# Fitting a nanobody to a YqcC-like domain

The site on this YqcC-like domain-containing protein posed a mixed chemical problem. Proline and aromatic rings, which favor burial, lay beside charged side chains and loop backbone, which need water or a polar partner.

Target sequence: MNTENQVRQILEDIEQAMRDEKLWHATPPEAEAFESKEPFSVDTMSAEQWLQWVLVPRMYALLEAQAPLPTRFAITPYFEVAMPEALRLLSQLQRLDDLLNIED

Starting nanobody: EVQLVESGGGLVQPGGSLRLSCAASGRTSSINRYGWFRQAPGKGRELVASINVDDDRTYYPDSVEGRFTISRDNAKRMVYLQMNSLRAEDTAVYYCAAFRWVDNIPDQTYWGQGTQVTVSS

Predicted structure:
């Protein structure tokens, strides 16, 4: 399976893990929340909101455009602290980090 | 790649001060933002300060504004967190983070190992 197909699979697994943990919601944050200039939108979004409404859609957009994927991806540490009990989700985030953390 | 090494943590009395340092090494030219996060036991990770490399714009949440100051020394590739008027609730592991932030996601993210700050009498 090539990297793009592996990323698609991990994104699907992330969504499923978030649904199983009751972290996936139908209502997006207010439009102003998306204007944050801070890492992970920490000032306007919860960790799960940023994941569902910022990261996941952006990753799909990169795949659809056949654009370069992140090359030093390390988001799991943020989520380990934000939701330490969401073990299935953390496992999928670690898979994504590992896949996209290829050193020069 | 980028490496971040924090230092300056320790035990301090309430009302005291500490200065945390973060030494950045490696290929830092792509980094456009640095931040300090903290994690108390059993709590989520909280951003306590960030600084934009391009214009030195800073951000602080209300919980630390007026007490904490982030700064940089570009020539030394150092990022600092000056913490004044410390309180017991500031007890946490403090992490330095560096980002290449592109189109609302971190194209590159680096975390340090953390340094413990304990505020107790």

Numbering is sequential along each chain, not an antibody scheme. All structures and changes in binding here were predicted, not measured.

Initially, the nanobody's binding loops CDR1 and CDR2 met the target around Glu38. CDR3 stretched across target Pro39, Phe40 and Trp50 to Arg58 and Arg72, while the framework covered target Pro77, Tyr78 and Val81. In each round, a script changed the best design so far, the incumbent, and only improved designs were carried forward.

Round 1. Benchmarked against the incumbent, the W101R, Q108Y and T109D variant ranked far lower for predicted binding. In CDR3, Trp101 had covered target Pro39, Phe40 and Trp50, while Gln108 and Thr109 lay along target Arg72. Putting a charge among those rings may have been costly, but the variant had no reliable pose to confirm it.

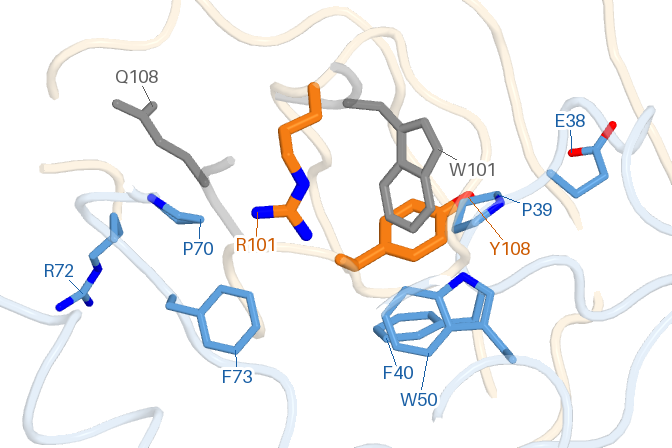
W101R and Q108Y laid onto the earlier pose near target Pro39, Trp50 and Arg72, with old side chains gray, new ones orange and target residues blue. Here and below, any dashes link polar atoms that lie close in one sampled model; the text goes by what most predictions agree on, which may be fewer bonds.

Round 2. The call for R27M, D103S and Y110S was that predicted binding went down. CDR1's Arg27 had formed a salt bridge with target Asp104, and CDR3's Asp103 another with target Arg58, while Tyr110 leaned on target Arg72. Neutral replacements cannot keep those charge pairs, though where they sat was uncertain.

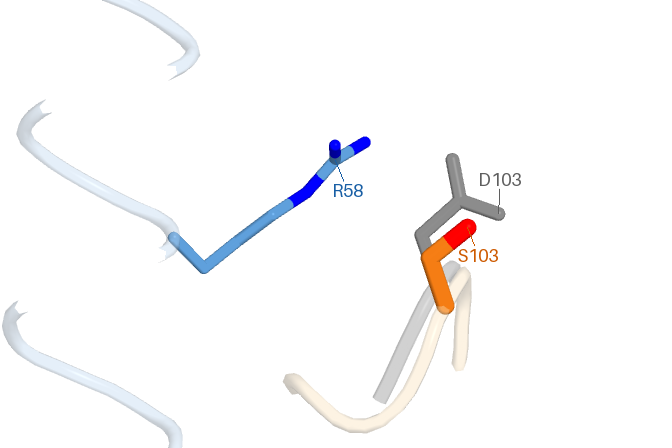
D103S beside target Arg58.

Round 3. With Y59Q, F99L and D107T, the modelled interaction suffered badly. CDR2's Tyr59 had rested on target Glu38 and Asp43, and CDR3's Phe99 on target Pro39 and Phe40, whereas Asp107 only grazed the surface. Losing the aromatic rings was a plausible cause, but the variant could not be placed with confidence.

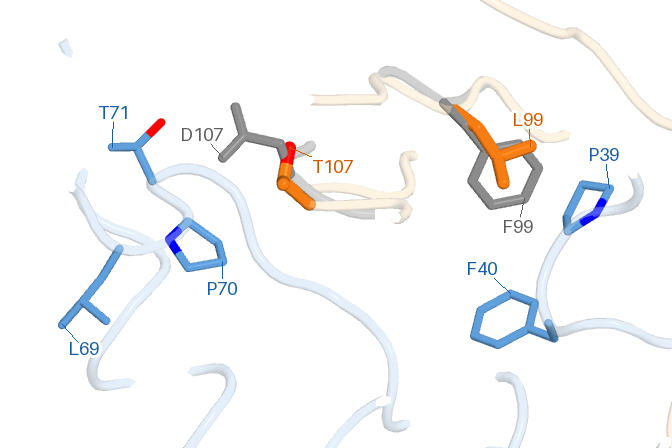
D107T and F99L laid onto the earlier pose near target Pro39, Phe40 and Pro70.

Round 4. The pair T109S and Y110K was predicted to underperform the incumbent by a wide margin. In CDR3, Thr109 had touched target Ala74 and shared a backbone hydrogen bond with target Arg72, which Tyr110 also contacted. Lysine may have repelled that arginine, although no dependable structure emerged.

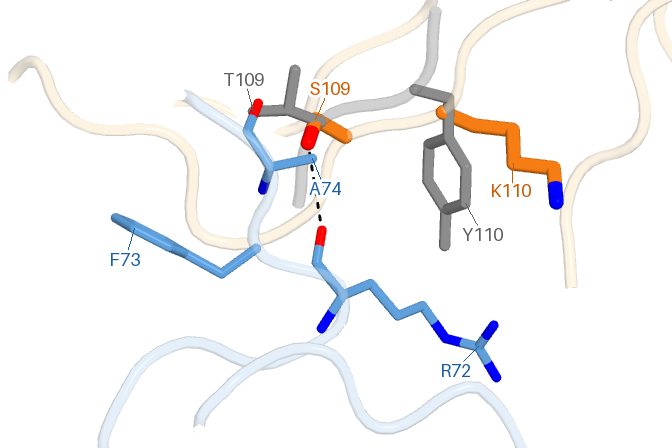
T109S and Y110K with target Arg72, Phe73 and Ala74.

Round 5. Set against the incumbent, R33Y, W101I and I105W ranked lower for predicted binding. CDR1's Arg33 had paired with target Glu38. In CDR3, Trp101 had covered the target's Pro39 patch, and Ile105 had met target Leu55 and Arg58. Redistributing bulk along the loop may have spoiled its fit, but the new contacts were unresolved.

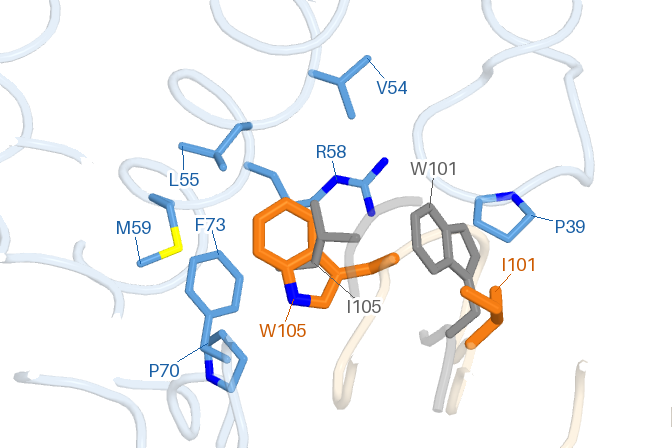
I105W and W101I near target Pro39, Leu55 and Arg58.

Round 6. For R33K and T109E, the computed verdict was weaker binding. Lysine kept the positive charge that had faced target Glu38, while glutamate put a long acid where Thr109 had met target Ala74. That small nonpolar neighbor offers a charge little, though the pose was too uncertain to blame either change.

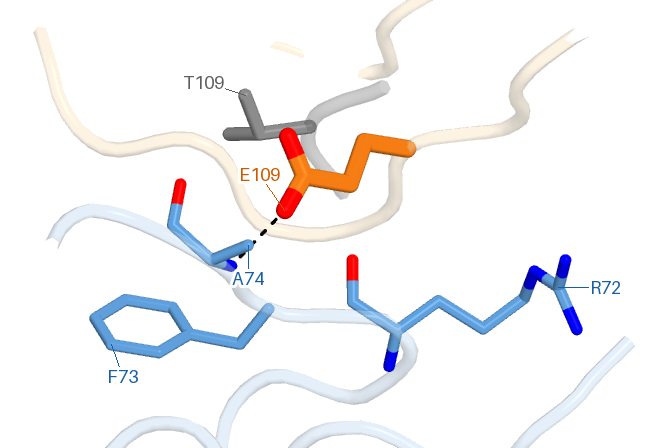
T109E beside target Arg72, Phe73 and Ala74.

Round 7. The predicted interaction between the target and the Y59N and Q108R variant suffered greatly. Asparagine removed the CDR2 ring that had lain over target Glu38 and Asp43, and arginine replaced a neutral CDR3 neighbor of target Arg72. With no trustworthy pose, lost packing and charge repulsion both remained possible.

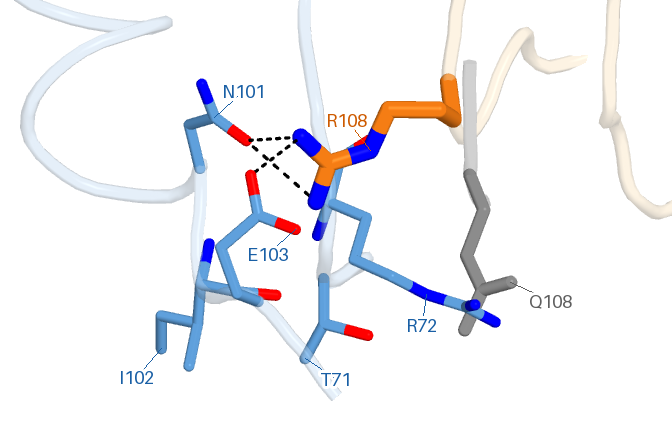
Q108R near target Thr71, Arg72 and Glu103.

Round 8. As a set, R33L, Q108S and T109D fell far short of the incumbent in predicted binding. Leucine could not keep Arg33's salt bridge to target Glu38, and the CDR3 changes altered the stretch along target Arg72 and Ala74. The new geometry was unclear, but an acid at binder position 109 again accompanied a loss.

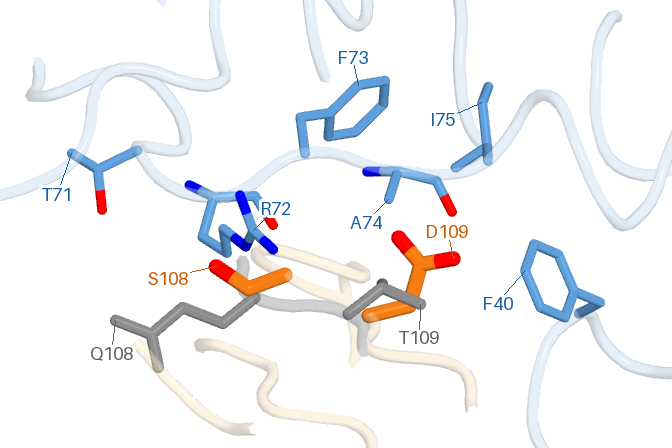
T109D and Q108S laid onto the earlier pose near target Phe40, Arg72 and Ala74.

Round 9. Compared with the incumbent, R33L and W101M ranked higher for predicted binding, and both were kept. Leu33 gave up the salt bridge to target Glu38 but stayed on target Pro39, which was also the only partner Met101 retained from Trp101. Elsewhere in CDR3, Ile105, Pro106 and Asp107 gained target Val54, Phe40 and Pro70, respectively, while Asp103 lost its packing against target Arg58. Flexible nonpolar side chains around the target's Pro39 may have let the loop settle, though neither change was tested alone.

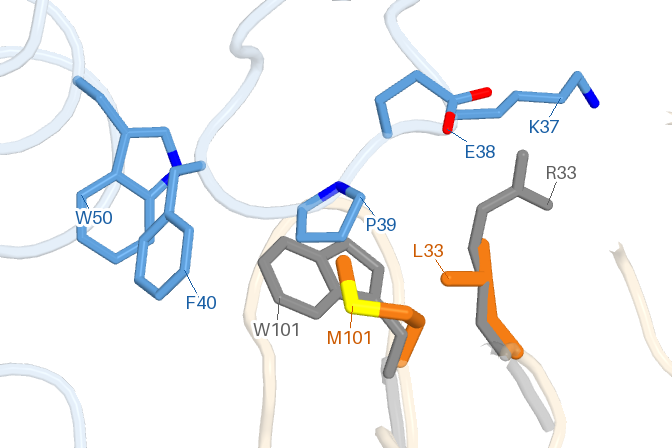
R33L and W101M with target Glu38, Pro39, Phe40 and Trp50.

Round 10. The call for D107E and T109A was that predicted binding stayed about flat, so neither was kept. In CDR3, the longer Glu107 still touched target Pro70 and reached target Arg58 for a salt bridge. Ala109 preserved threonine's contacts with target Arg72 and Ala74. The added charge pair brought no evident gain, perhaps because it competed with water.

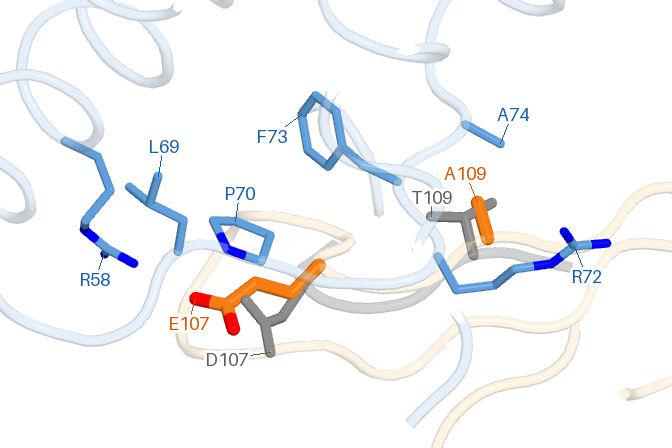
D107E and T109A near target Arg58, Pro70, Arg72 and Ala74.

Round 11. Under M101R, Q108Y and T109D, the modelled interaction suffered severely. Met101 had lain against target Pro39, and the other two along target Arg72. As in round 1, these replacements left no credible pose, suggesting that the combination suited neither background.

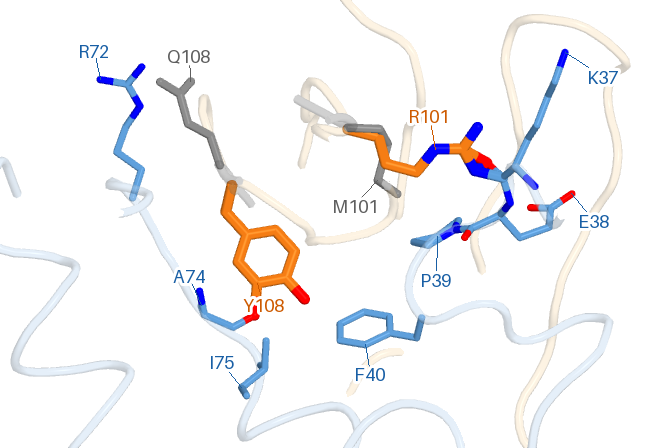
M101R and Q108Y near target Pro39, Phe40 and Arg72.

Round 12. The set P106V, D107E and Q108S was predicted to outperform the incumbent by a large margin, and took its place. The pose shifted. In CDR3, Val106 met target Pro39 and Phe40, where proline had met Phe40 and Trp50. Glu107 kept target Pro70 and added Phe73 and a backbone hydrogen bond with Ala74. Ser108 bonded to the backbone of target Arg72, where glutamine had only packed. Since D107E had not helped in round 10, removing the rigid proline or shortening residue 108 may have let the loop realign.

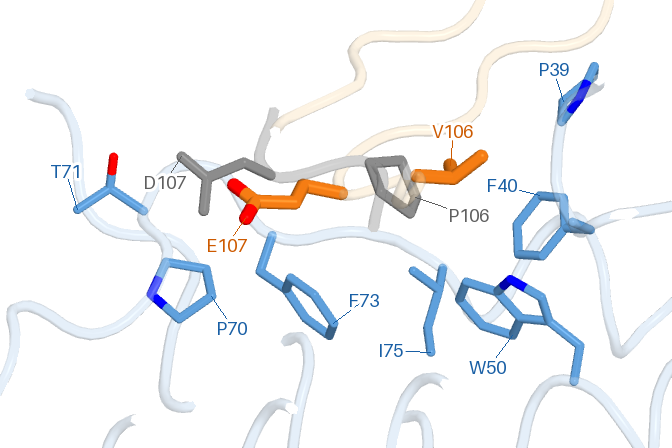
D107E and P106V among target Pro39, Phe40, Pro70 and Phe73.

Round 13. Benchmarked against the new incumbent, S50E, F99D and S108G ranked far lower for predicted binding. CDR2's Ser50 had hydrogen-bonded to target Glu38, so glutamate there invited repulsion. In CDR3, aspartate replaced the ring on target Pro39 and Phe40, and glycine removed the hydroxyl facing target Arg72. Any of these could have hurt, and no firm pose distinguished them.

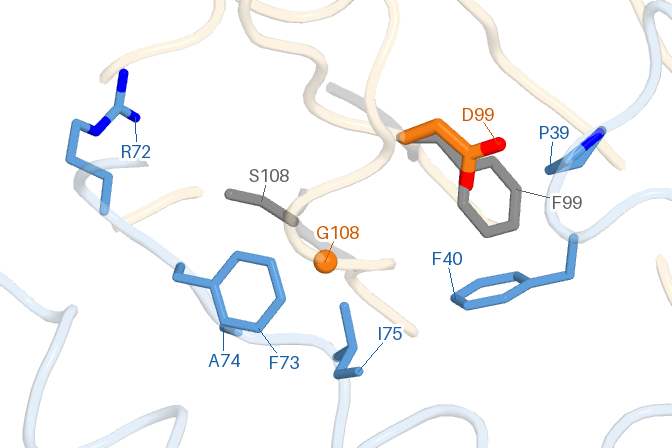
F99D and S108G laid onto the earlier pose near target Pro39, Phe40 and Arg72.

Round 14. For R27K, R100E and Y110H, the call was a steep drop in predicted binding. Lys27 lost Arg27's salt bridges to target Glu103 and Asp104 yet stayed near the like charge of target Arg72. In CDR3, Glu100 lost Arg100's hydrogen bonds to the target backbone at Thr71 and Arg72, and Glu107 let go of target Phe73 and Ala74. New contacts, including His110 against target Arg72, apparently could not compensate.

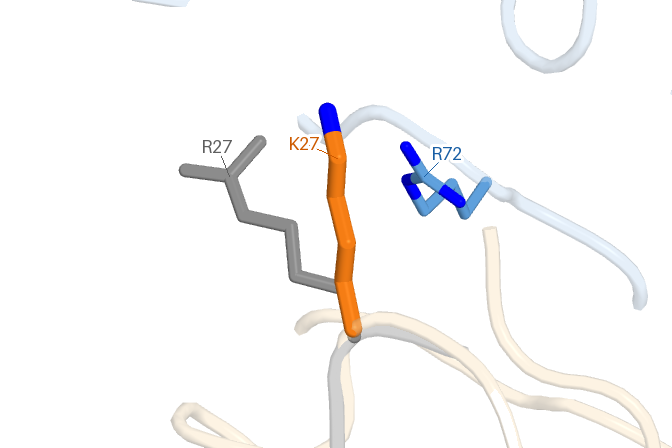
R27K beside target Arg72, with the old binder laid onto the new pose.

Round 15. With S50T and Y59V, both in CDR2, the computed interaction suffered heavily. Thr50 kept the hydrogen bond to target Glu38 and added contact with Pro39, while Val59 still touched target Glu38 but no longer reached Asp43. The modest contact changes hardly explained so large a drop, although every variant lacking Tyr59 had fared poorly.

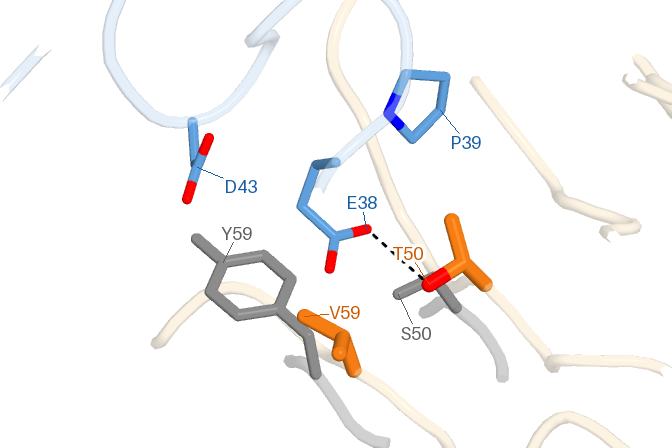
Y59V and S50T with target Glu38, Pro39 and Asp43.

Round 16. Together, S29D, S30G and T109A outperformed the incumbent in predicted binding and were adopted. In CDR1, where Ser29 had lacked a steady partner, Asp29 made a salt bridge and a backbone hydrogen bond with target Arg72. Gly30 made no lasting contact. Ala109 kept the backbone bond that Thr109 by then made with target Ala74, and traded target Tyr78 for Phe40. T109A had been part of a neutral pair in round 10, so the new charge pairing was a plausible, unproven source of the gain.

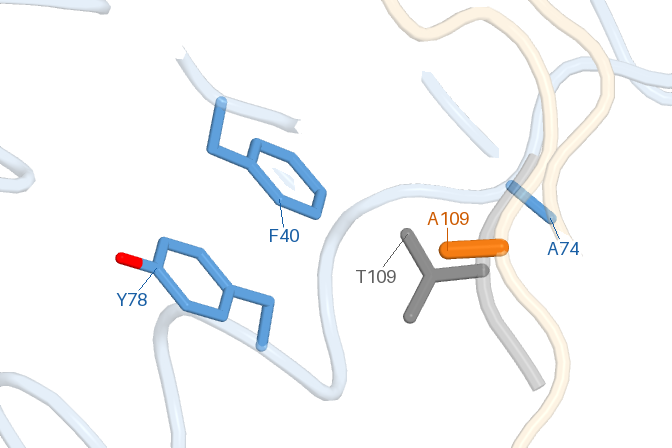
T109A among target Phe40, Ala74 and Tyr78.

Round 17. Against that incumbent, R57P and V106I ranked far lower for predicted binding. CDR2's Arg57 had lain on target Lys37 and paired with Glu38, and proline did neither. Ile106 kept valine's partners, but the pose moved and CDR1 lost its backbone bonds to target Arg72. The contacts pointed toward the proline without excluding isoleucine's extra bulk.

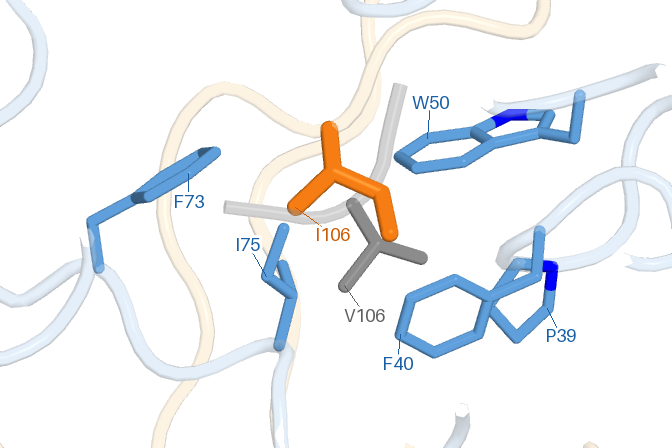
V106I near target Pro39, Phe40 and Trp50.

The best design came from round 16 and was predicted to bind far better than the start. It carried S29D, S30G, R33L, W101M, P106V, D107E, Q108S and T109A.

Final nanobody: EVQLVESGGGLVQPGGSLRLSCAASGRTDGINLYGWFRQAPGKGRELVASINVDDDRTYYPDSVEGRFTISRDNAKRMVYLQMNSLRAEDTAVYYCAAFRMVDNIVESAYWGQGTQVTVSS

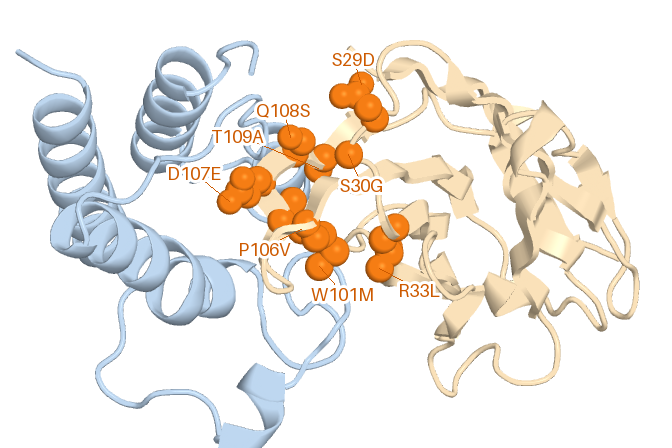
The final complex, with the target pale blue, the binder pale orange and side chains that differ from the start as orange spheres.

The predictions favored a nonpolar cover for the target's Pro39, Phe40 and Trp50 patch, made of aromatic Phe99 and the medium-sized Leu33, Met101, Ile105 and Val106. They also favored hydrogen bonds to the target backbone from Thr71 to Ala74, supplied by Arg100, Glu107 and the small Ser108 and Ala109. Around the rim, they preferred complementary polar groups: binder Ser50, Arg57 and the Tyr59 ring at target Glu38, acids at binder positions 29 and 103 for target Arg72 and Arg58, and binder Arg27 for the target's acidic tail.

They disfavored designs with charges at binder positions 99 or 101, acids at 50, 100 or 109, added positive charge at 108 or 110, or replacements for Arg57 or Tyr59. Because the changes always came in groups, each of these preferences remained an inference.